Engineer: The target is the EKC/KEOPS complex subunit PCC1 from Ogataea.

Target sequence: MVFSHRLSYRIPFCSAKQARIAQGSLQPDPTLKPSELQAVYTVDDNVLTITFDGVSERVIRVAANNTIENLKTVIECLEEFEIKSC

Starting minibinder: SRRIIQRAYKILLVGLLAVRNKENIRRFERALERFMEENRVSESLQRDFREAGRLVIEYASYVEKRGGVDDEREERVHRQLGEMYLEMLRNN

The two are predicted to dock like this:
Amino acid sequence: MVFSHRLSYRIPFCSAKQARIAQGSLQPDPTLKPSELQAVYTVDDNVLTITFDGVSERVIRVAANNTIENLKTVIECLEEFEIKSC
Amino acid sequence: SRRIIQRAYKILLVGLLAVRNKENIRRFERALERFMEENRVSESLQRDFREAGRLVIEYASYVEKRGGVDDEREERVHRQLGEMYLEMLRNN
């Protein structure tokens, strides 16, 4: 499948452990429609990179907005749990 | 309600991957309850979220007593949470 649109986010965390927790909690959504969007979550040290490939800018914008809301939830949990604070 | 269920699932997954002691169990419980209150989650869905939360807490308690994570048991809990998540989506 070839997608014509791409967007990437780089999110630095306080630690590699936090980045891996974020990757694990954000990554698989079993309801994704793979014919319209592919999302890849990779971690390098303390940086989570989220890359969207999609059929249109609109599809990517919707996915990115949903991901930002989920990311906020994950970050709030990490702060609440005081996990590996900087 | 589909997005609310998805966000609760993220809280549960962070809990599973990160919560390892009694203090953080309390914080996880507060975060889950606050989420349900802020989003005015139905009583039926609250029971589902609390049931899933108990799995996270049971694993965290087990890890604390054991003195370390158990990858095979963590993976089993992860699969159970995923199954519960899909069931919640199907019913709502």
């Amino acid at each position: 499948m070839v997608f014509s649109h791409r967007l990437s986010y780089r999110i630095p965390f306080c630690s590699a452990k936090q980045a891996r927790i974020a990757q694990g909690s954000l990554q698989p959504d079993p309801t994704l429609k793979p014919s319209e969007l592919q999302a890849v979550y990779t971690v390098d040290d303390n940086v989570l990179t989220i890359t969207f490939d999609g059929v249109s800018e609109r599809v990517i914008r919707v996915a990115a907005n949903n991901t930002i809301e989920n990311l906020k939830t994950v970050i709030e949990c990490l702060e609440e749990f005081e996990i590996k604070s900087c | 309600s589909r997005r609310i269920i998805q966000r609760a699932y993220k809280i549960l997954l962070v809990g599973l991957l990160a919560v390892r002691n009694k203090e953080n169990i309390r914080r996880f419980e507060r975060a889950l309850e606050r989420f349900m209150e802020e989003n005015r989650v139905s009583e039926s869905l609250q029971r589902d979220f609390r049931e899933a939360g108990r799995l996270v807490i049971e694993y965290a308690s087990y890890v604390e007593k054991r003195g370390g994570v158990d990858d095979e048991r963590e993976e089993r809990v992860h699969r159970q949470l995923g199954e519960m998540y899909l069931e919640m989506l199907r019913n709502n």

Analyst: Every structure and binding outcome here is computed, not measured.

Engineer: The first mutant is Gln6Tyr+Ile11Phe+Val19Phe. Binder Gln6 hydrogen-bonds to target Asp29, Asn66 and Asn70, Ile11 rests on target Thr73 and Cys77, and Val19 on target Phe81. What happens?

Analyst: Predicted affinity falls sharply. Tyr6 loses the bond to target Asn66, and Phe11 shifts from target Thr73 toward Phe81, which Phe19 also touches. The added rings may crowd the interface.

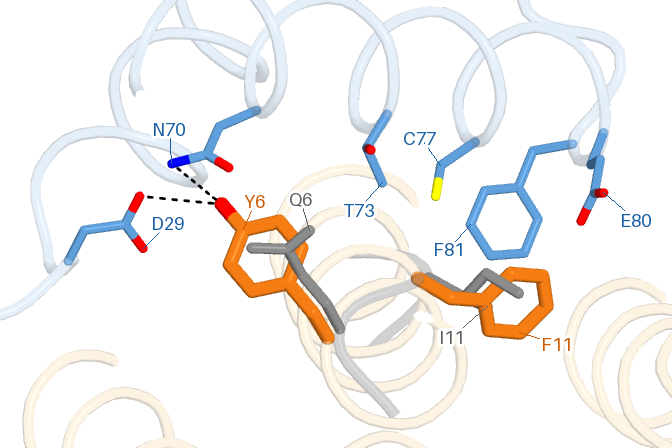
Gln6Tyr and Ile11Phe near target Asp29, Asn70, Cys77 and Phe81, with the old binder overlaid on the new pose, old side chains gray, new ones orange and target residues blue. Throughout, dashed lines are the polar contacts of just the one model drawn; the description keeps to bonds found in a majority of the models.

Engineer: What about Ala18Ser+Asn24Gln+Ala31Phe? Binder Ala18 touches target Ile83, Asn24 bonds to the backbone of target Phe81, and Ala31 grazes target Glu80 and Phe81.

Analyst: It is predicted to improve binding and becomes the parent. Ser18 keeps its contact and Gln24 loses the bond, while Phe31, on the binder's second helix, spreads over target Glu76, Cys77, Glu80 and Phe81. The ring plausibly covers surface alanine cannot reach, though its contribution isn't isolated.

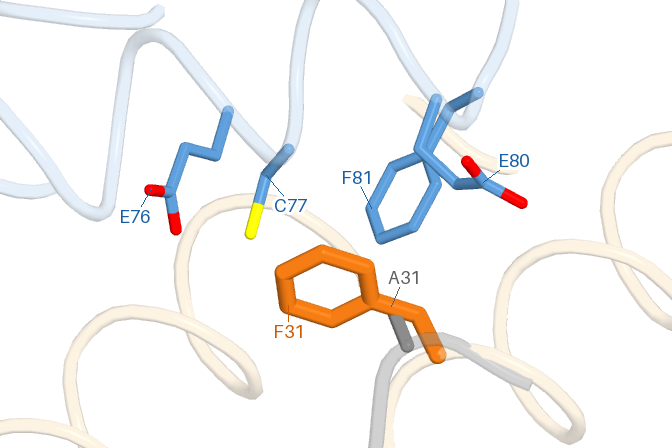
Ala31Phe beside target Glu76, Cys77, Glu80 and Phe81.

Engineer: And Lys10Tyr+Arg76Lys+Met84Phe? Binder Lys10 bonds to the backbone of target Ser25 and Pro28 and leans on Asn70. The other two make no lasting contact.

Analyst: It scores level with the parent, which stays. Tyr10 lies against target Ser25, Leu26, Asn70 and Thr73 and bonds to Asn70, perhaps making up for the lost backbone bonds.

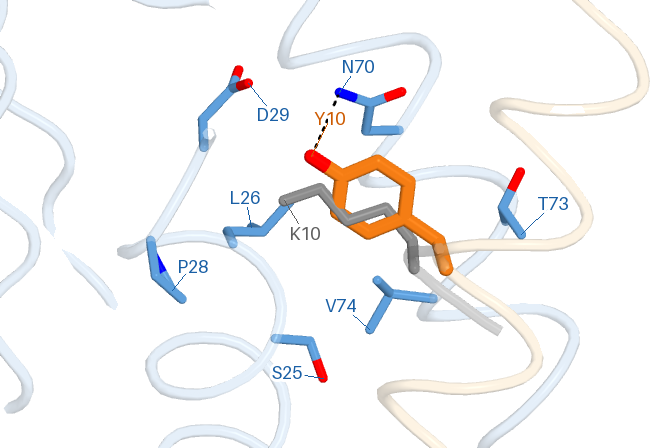
Lys10Tyr among target Ser25, Leu26, Asn70 and Thr73.

Engineer: Arg7Val+Lys10Ile+Leu17Met also replaces that lysine. Binder Arg7 bonds to target Thr73, and Leu17 covers target Ile21, Gly24 and Ser25.

Analyst: Predicted affinity holds steady. Val7 only brushes target Thr73, Ile10 meets Asn70 and Thr73, and Met17 keeps Ile21 and Gly24. Nonpolar contact seems able to replace these hydrogen bonds.

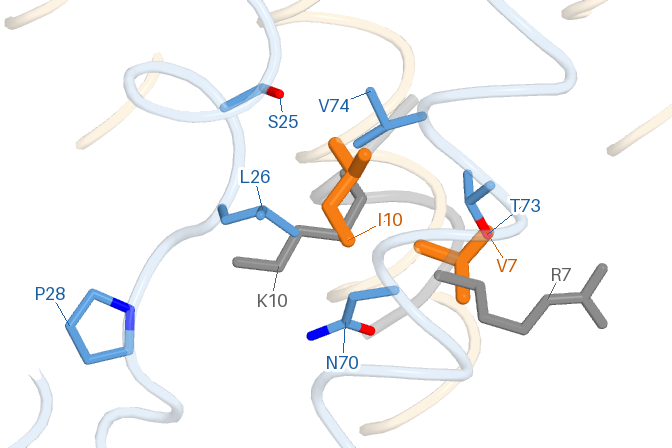
Lys10Ile and Arg7Val near target Asn70 and Thr73.

Engineer: How does Arg2Lys+Phe28Leu+Leu86Ala fare? Binder Arg2 grazes target Thr31, Phe28 touches target Phe81, and Leu86 touches target Pro30.

Analyst: There is neither a predicted gain nor a loss. Leu28 still reaches target Phe81, while Lys2 and Ala86 lack steady contacts. The ring at 28 and the leucine at 86 both look dispensable.

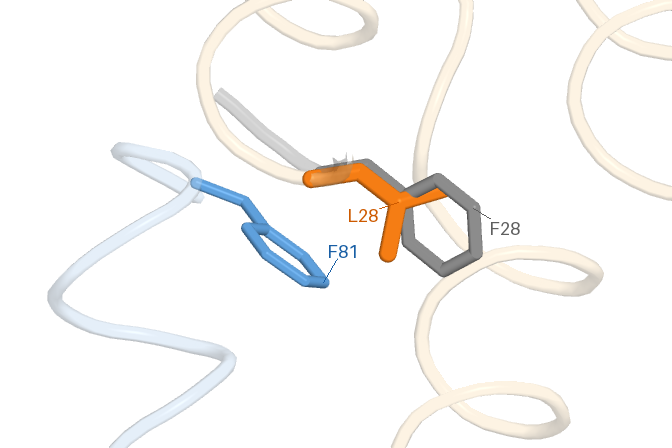
Phe28Leu next to target Phe81.

Engineer: Take Arg7Glu+Lys10Tyr+Leu13Asp. Binder Arg7 bonds to target Thr73, Lys10 to the target backbone, and Leu13 rests on target Ser25.

Analyst: That is a large predicted loss. Tyr10 sits much as it did when tolerated, which points to the acids. Asp13 stays against target Ser25, where burying charge may be costly, and Glu7 loses the hydrogen bond beside an already acidic target helix.

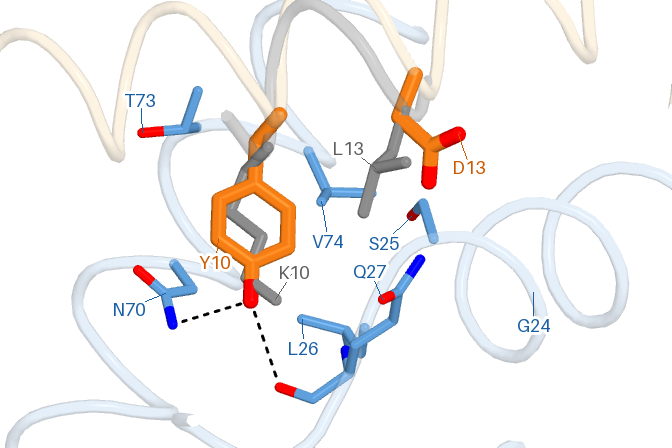
Lys10Tyr and Leu13Asp near target Ser25, Leu26 and Asn70.

Engineer: What of Ile57Val+Asp71Glu+His78Ala? Binder His78, on the fourth helix, skims target Pro28, and the others have no regular partner.

Analyst: It outperforms the parent in silico and takes its place. None of the new residues holds a target contact, although binder Tyr9 now meets target Pro30 and binder Leu17 leaves target Ile21. The contacts don't readily explain the gain.

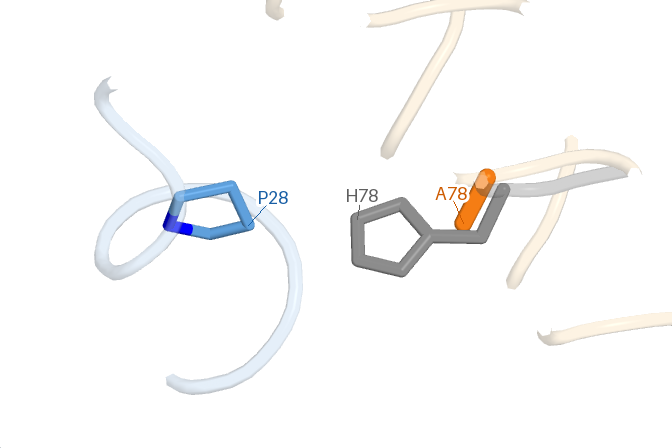
His78Ala near target Pro28.

Engineer: Now Arg7Asn+Val14Met+Phe28Trp. In this parent, binder Arg7 grazes target Thr73, Val14 sits against target Val74, Cys77 and Phe81, and Phe28 also meets Phe81.

Analyst: It scores far below the parent. Asn7 bonds to target Thr73 and Trp28 keeps Phe81, while Met14 trades Phe81 for target Ile21, Ser25 and Leu78. Extra bulk at 14 or 28 may disturb a close fit.

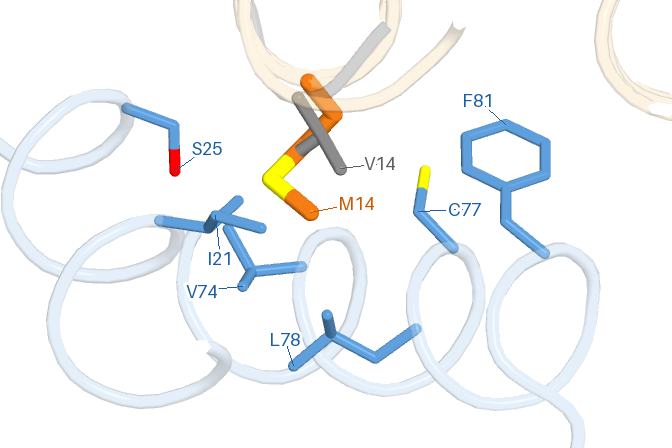
Val14Met among target Ile21, Val74, Cys77, Leu78 and Phe81.

Engineer: And Ile11Tyr+Leu13Gln+Gln24Met? Binder Ile11 lies on target Thr73 and Cys77, Leu13 on target Ser25 and Pro28, and Gln24 brushes target Phe81 through Ile83.

Analyst: Predicted affinity falls steeply. Tyr11 adds a bond to target Glu76 and Met24 reaches Glu82, but Gln13 loses Pro28. Binder Gln6, Tyr9 and Lys10 also shed contacts, suggesting that the first helix sits less well.

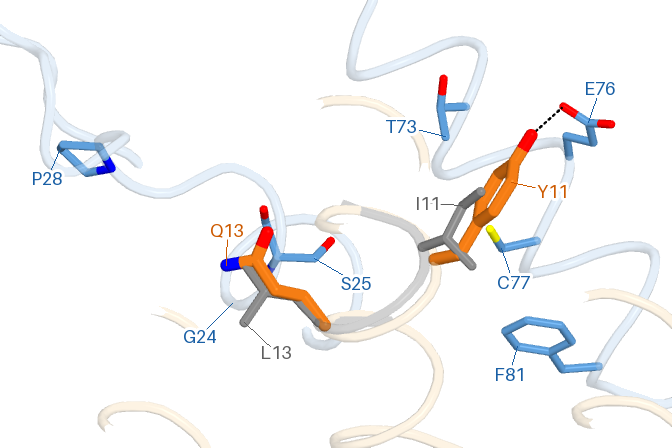
Ile11Tyr and Leu13Gln near target Ser25, Pro28, Glu76 and Cys77.

Engineer: Consider Gln6Arg+Lys10Arg+Leu86Lys. Binder Gln6 touches target Asn70, Lys10 bonds to the backbone of target Ser25, Leu26 and Pro28, and Leu86 touches target Pro30.

Analyst: This is predicted to impair binding severely. Arg6 forms a salt bridge with target Asp29 but leaves Asn70, Arg10 keeps only the Ser25 bond, and Lys86 stays on Pro30. Arginine's broad tip may fit poorly here, or the added positive charges may crowd each other.

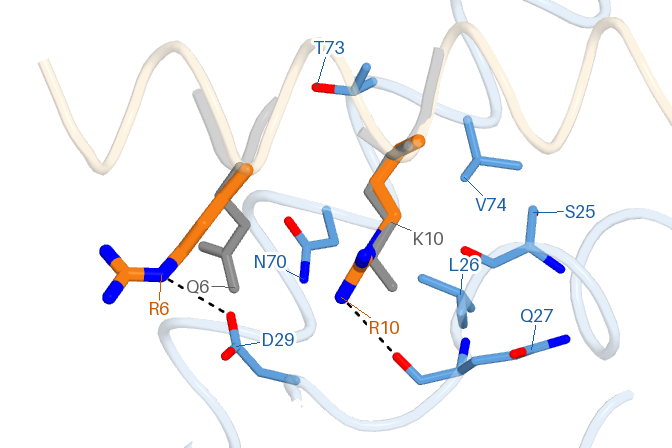
Lys10Arg and Gln6Arg near target Ser25, Asp29 and Asn70.

Engineer: What does Arg7Phe+Tyr85Arg+Leu89Trp do? Binder Tyr85 rests on target Pro30, while Arg7 and Leu89 graze target Thr73 and Thr31, respectively.

Analyst: It underperforms in silico. Phe7 meets target Glu69, Trp89 finds no partner, and Arg85 keeps Pro30 while pairing with Asp29. An exposed salt bridge may be a poor substitute for a ring against proline.

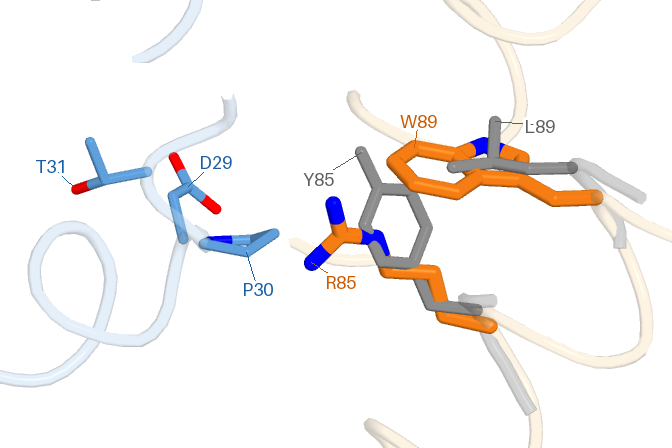
Tyr85Arg and Leu89Trp near target Asp29, Pro30 and Thr31.

Engineer: Next is Ile11Arg+Leu13Ile+Ser18Ala. Binder Ile11 contacts target Thr73 and Cys77, Leu13 target Ser25 and Pro28, and Ser18 target Ile21 and Ile83.

Analyst: The predicted loss is large. Arg11 gains a salt bridge to target Glu76, Ile13 loses Pro28, and Ala18 keeps serine's partners. A long, charged side chain may suit the patch at target Cys77 poorly, though the branching of Ile13 could also matter.

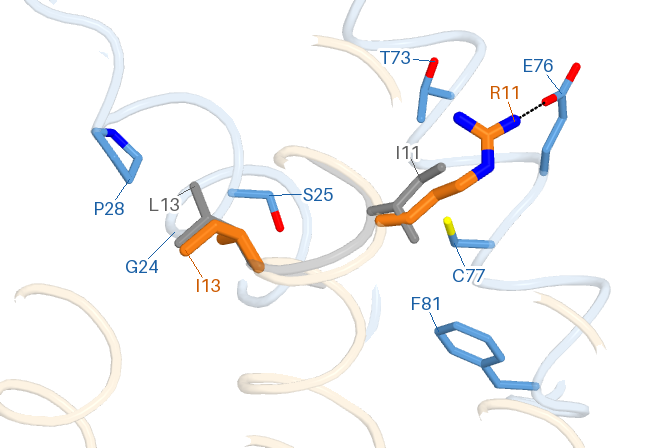
Ile11Arg and Leu13Ile near target Ser25, Pro28, Glu76 and Cys77.

Engineer: How about Tyr9Trp+Val14Tyr+Leu17Tyr? Binder Tyr9 touches target Pro30, Val14 target Val74, Cys77 and Phe81, and Leu17 target Gly24 and Ser25.

Analyst: It scores below the parent, although each ring reaches further. Trp9 adds target Gln27 and Asp29, Tyr17 adds Ile21, and Tyr14 extends to Ile21, Ser25 and Leu78 and bonds to Glu82. Binder Lys10 and Leu13 lose target Pro28, so the bulk may displace the helix.

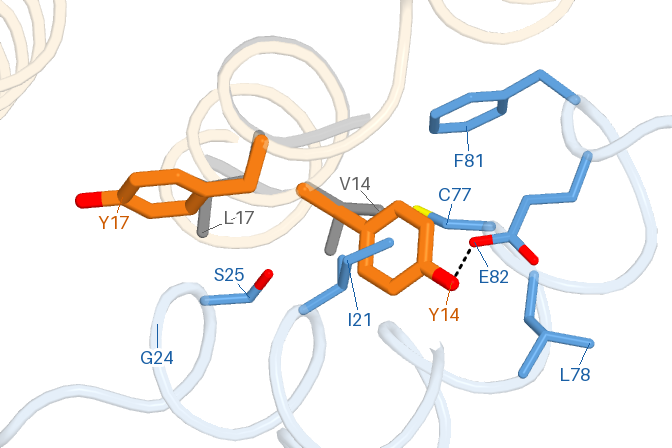
Val14Tyr and Leu17Tyr near target Ile21, Ser25, Leu78 and Glu82.

Engineer: And Tyr9Met+Ile11Phe+Arg30Leu? Binder Tyr9 meets target Pro30, Ile11 meets target Thr73 and Cys77, and Arg30 forms a salt bridge with target Glu80.

Analyst: It underperforms by a wide margin in silico. Met9 and Leu30 lose their partners, and Phe11 retains only target Cys77. Every mutant with a ring at 11 has fared badly, hinting at limited room, though always alongside other changes.

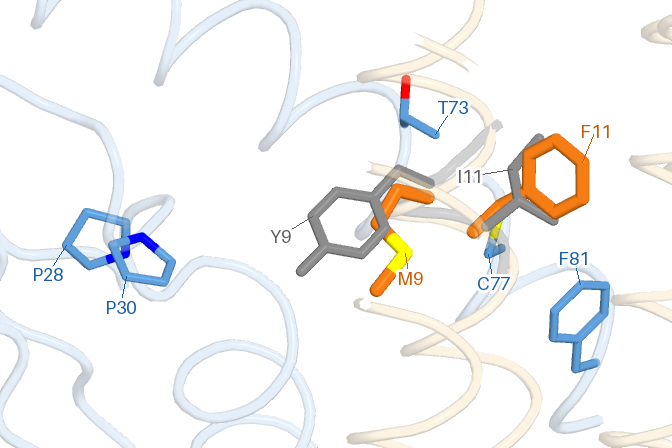
Ile11Phe and Tyr9Met near target Pro30, Thr73 and Cys77.

Engineer: What about Ile11Pro+Phe35Trp+Leu86Arg? Binder Ile11 sits on target Thr73 and Cys77, Leu86 on target Pro30, and Phe35 has no steady partner.

Analyst: Predicted affinity falls a long way. Pro11 keeps isoleucine's partners, but Arg86 leaves target Pro30 and Trp35 engages nothing. Proline cannot donate a backbone hydrogen bond, so it probably distorts the first helix.

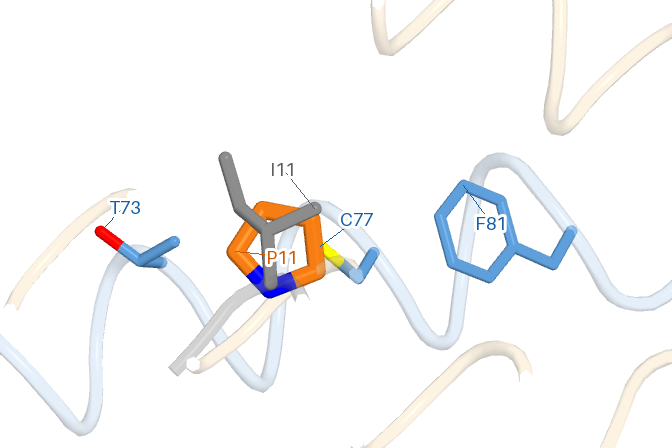
Ile11Pro near target Thr73, Cys77 and Phe81.

Engineer: Then there is Gln6Met+Leu13Met+Arg30Thr. Binder Gln6 touches target Asn70, Leu13 target Ser25 and Pro28, and Arg30 pairs with target Glu80.

Analyst: It ties with the parent in silico. Met6 lies along target Asn66 and Asn70, Met13 keeps only Ser25, and Thr30 gives up the salt bridge. Neither that bridge nor Leu13's contact with target Pro28 seems essential, so nonpolar character and flexibility may matter more at 13.

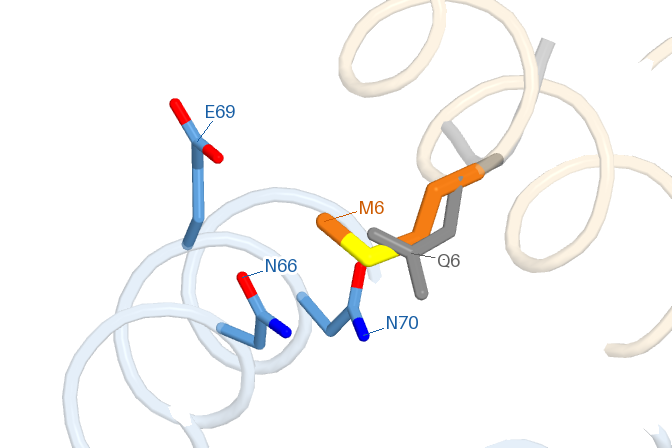
Gln6Met beside target Asn66, Glu69 and Asn70.

Engineer: And Ile11Val+Leu12Phe+Glu74Gln? Of these binder residues, only Ile11 has regular partners, target Thr73 and Cys77.

Analyst: Predicted affinity is essentially unchanged. Val11 keeps target Cys77, and the others stay out of contact. A compact, branched, nonpolar residue appears sufficient at 11.

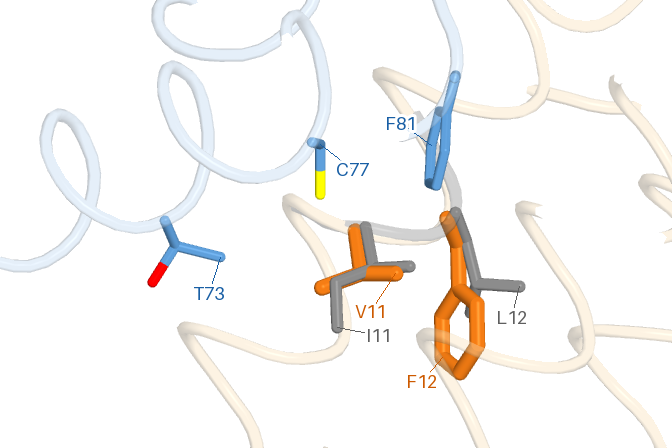
Ile11Val and Leu12Phe with target Thr73, Cys77 and Phe81.

Engineer: How does Arg3Tyr+Lys10His+Leu17Lys do? Binder Arg3 skims target Asn66 and Glu69, Lys10 bonds to the target backbone, and Leu17 covers target Gly24 and Ser25.

Analyst: It is predicted to impair binding. Tyr3 grazes target Glu69, His10 touches Leu26 and Asn70 without the backbone bonds, and Lys17 keeps only Gly24. Earlier mutants tolerate losing those bonds, so the charge at 17 is a plausible cause, though not an isolated one.

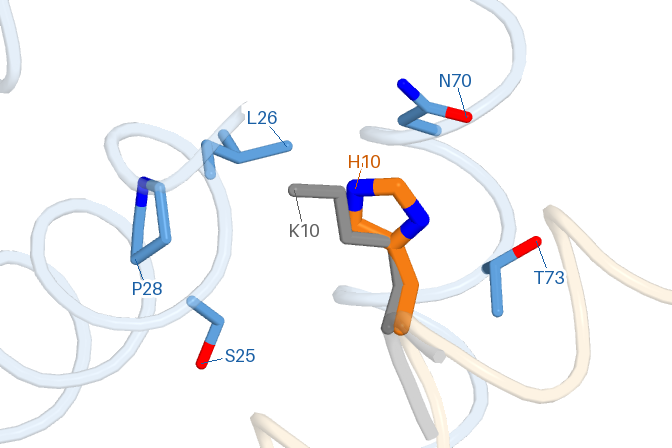
Lys10His near target Ser25, Leu26, Pro28 and Asn70.

Engineer: What about Ile11Pro+Ser18Ala+Leu86Arg? Binder Ile11 contacts target Thr73 and Cys77, Ser18 target Ile21 and Ile83, and Leu86 target Pro30.

Analyst: It scores far below the parent. Pro11 and Ala18 preserve those contacts, while Arg86 loses its own. Both proline mutants also carry Arg86, so the effects can't be separated, but alanine's tolerance at 86 makes helix distortion likelier than the lost contact.

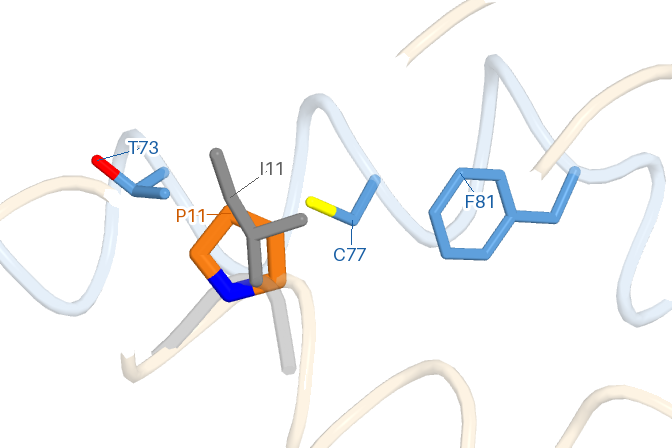
Ile11Pro beside target Thr73, Cys77 and Phe81.

Engineer: Which design is best overall?

Analyst: The current parent, carrying Ala18Ser+Asn24Gln+Ala31Phe and Ile57Val+Asp71Glu+His78Ala. It scores far above the start, and its interface is predicted with confidence.

Final sequence: SRRIIQRAYKILLVGLLSVRNKEQIRRFERFLERFMEENRVSESLQRDFREAGRLVVEYASYVEKRGGVDEEREERVARQLGEMYLEMLRNN

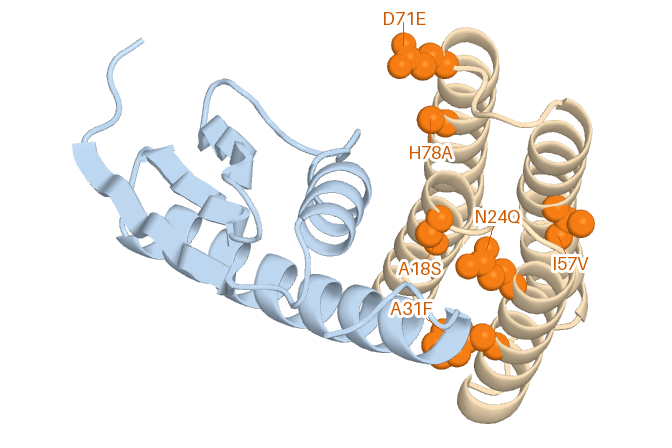
The final complex, with the target pale blue, the binder pale orange and side chains that differ from the start as orange spheres.

Engineer: So what does this target want from a binder?

Analyst: The predictions favor a closely fitted first helix, though the changes come in groups and single-residue preferences are inferences. Against target Thr73, Val74, Cys77 and Phe81, they favor compact nonpolar side chains: isoleucine or valine at binder position 11 and valine at 14. Leucine or methionine suits 13 and 17, over target Gly24 and Ser25. Lysine at 10 bonds to the target backbone, but tyrosine or isoleucine can substitute.

On the second helix, the predictions favor phenylalanine at 31 and phenylalanine or leucine at 28, around target Phe81, with Arg27 pairing with target Glu82. Binder Tyr9 and Tyr85 are worth keeping against target Pro30.

They disfavor rings, arginine or proline at 11, larger residues at 14, polar residues or isoleucine at 13, and positive charge at 17 or 86. Extra contacts or salt bridges bring no predicted gain when they come at the expense of that close fit.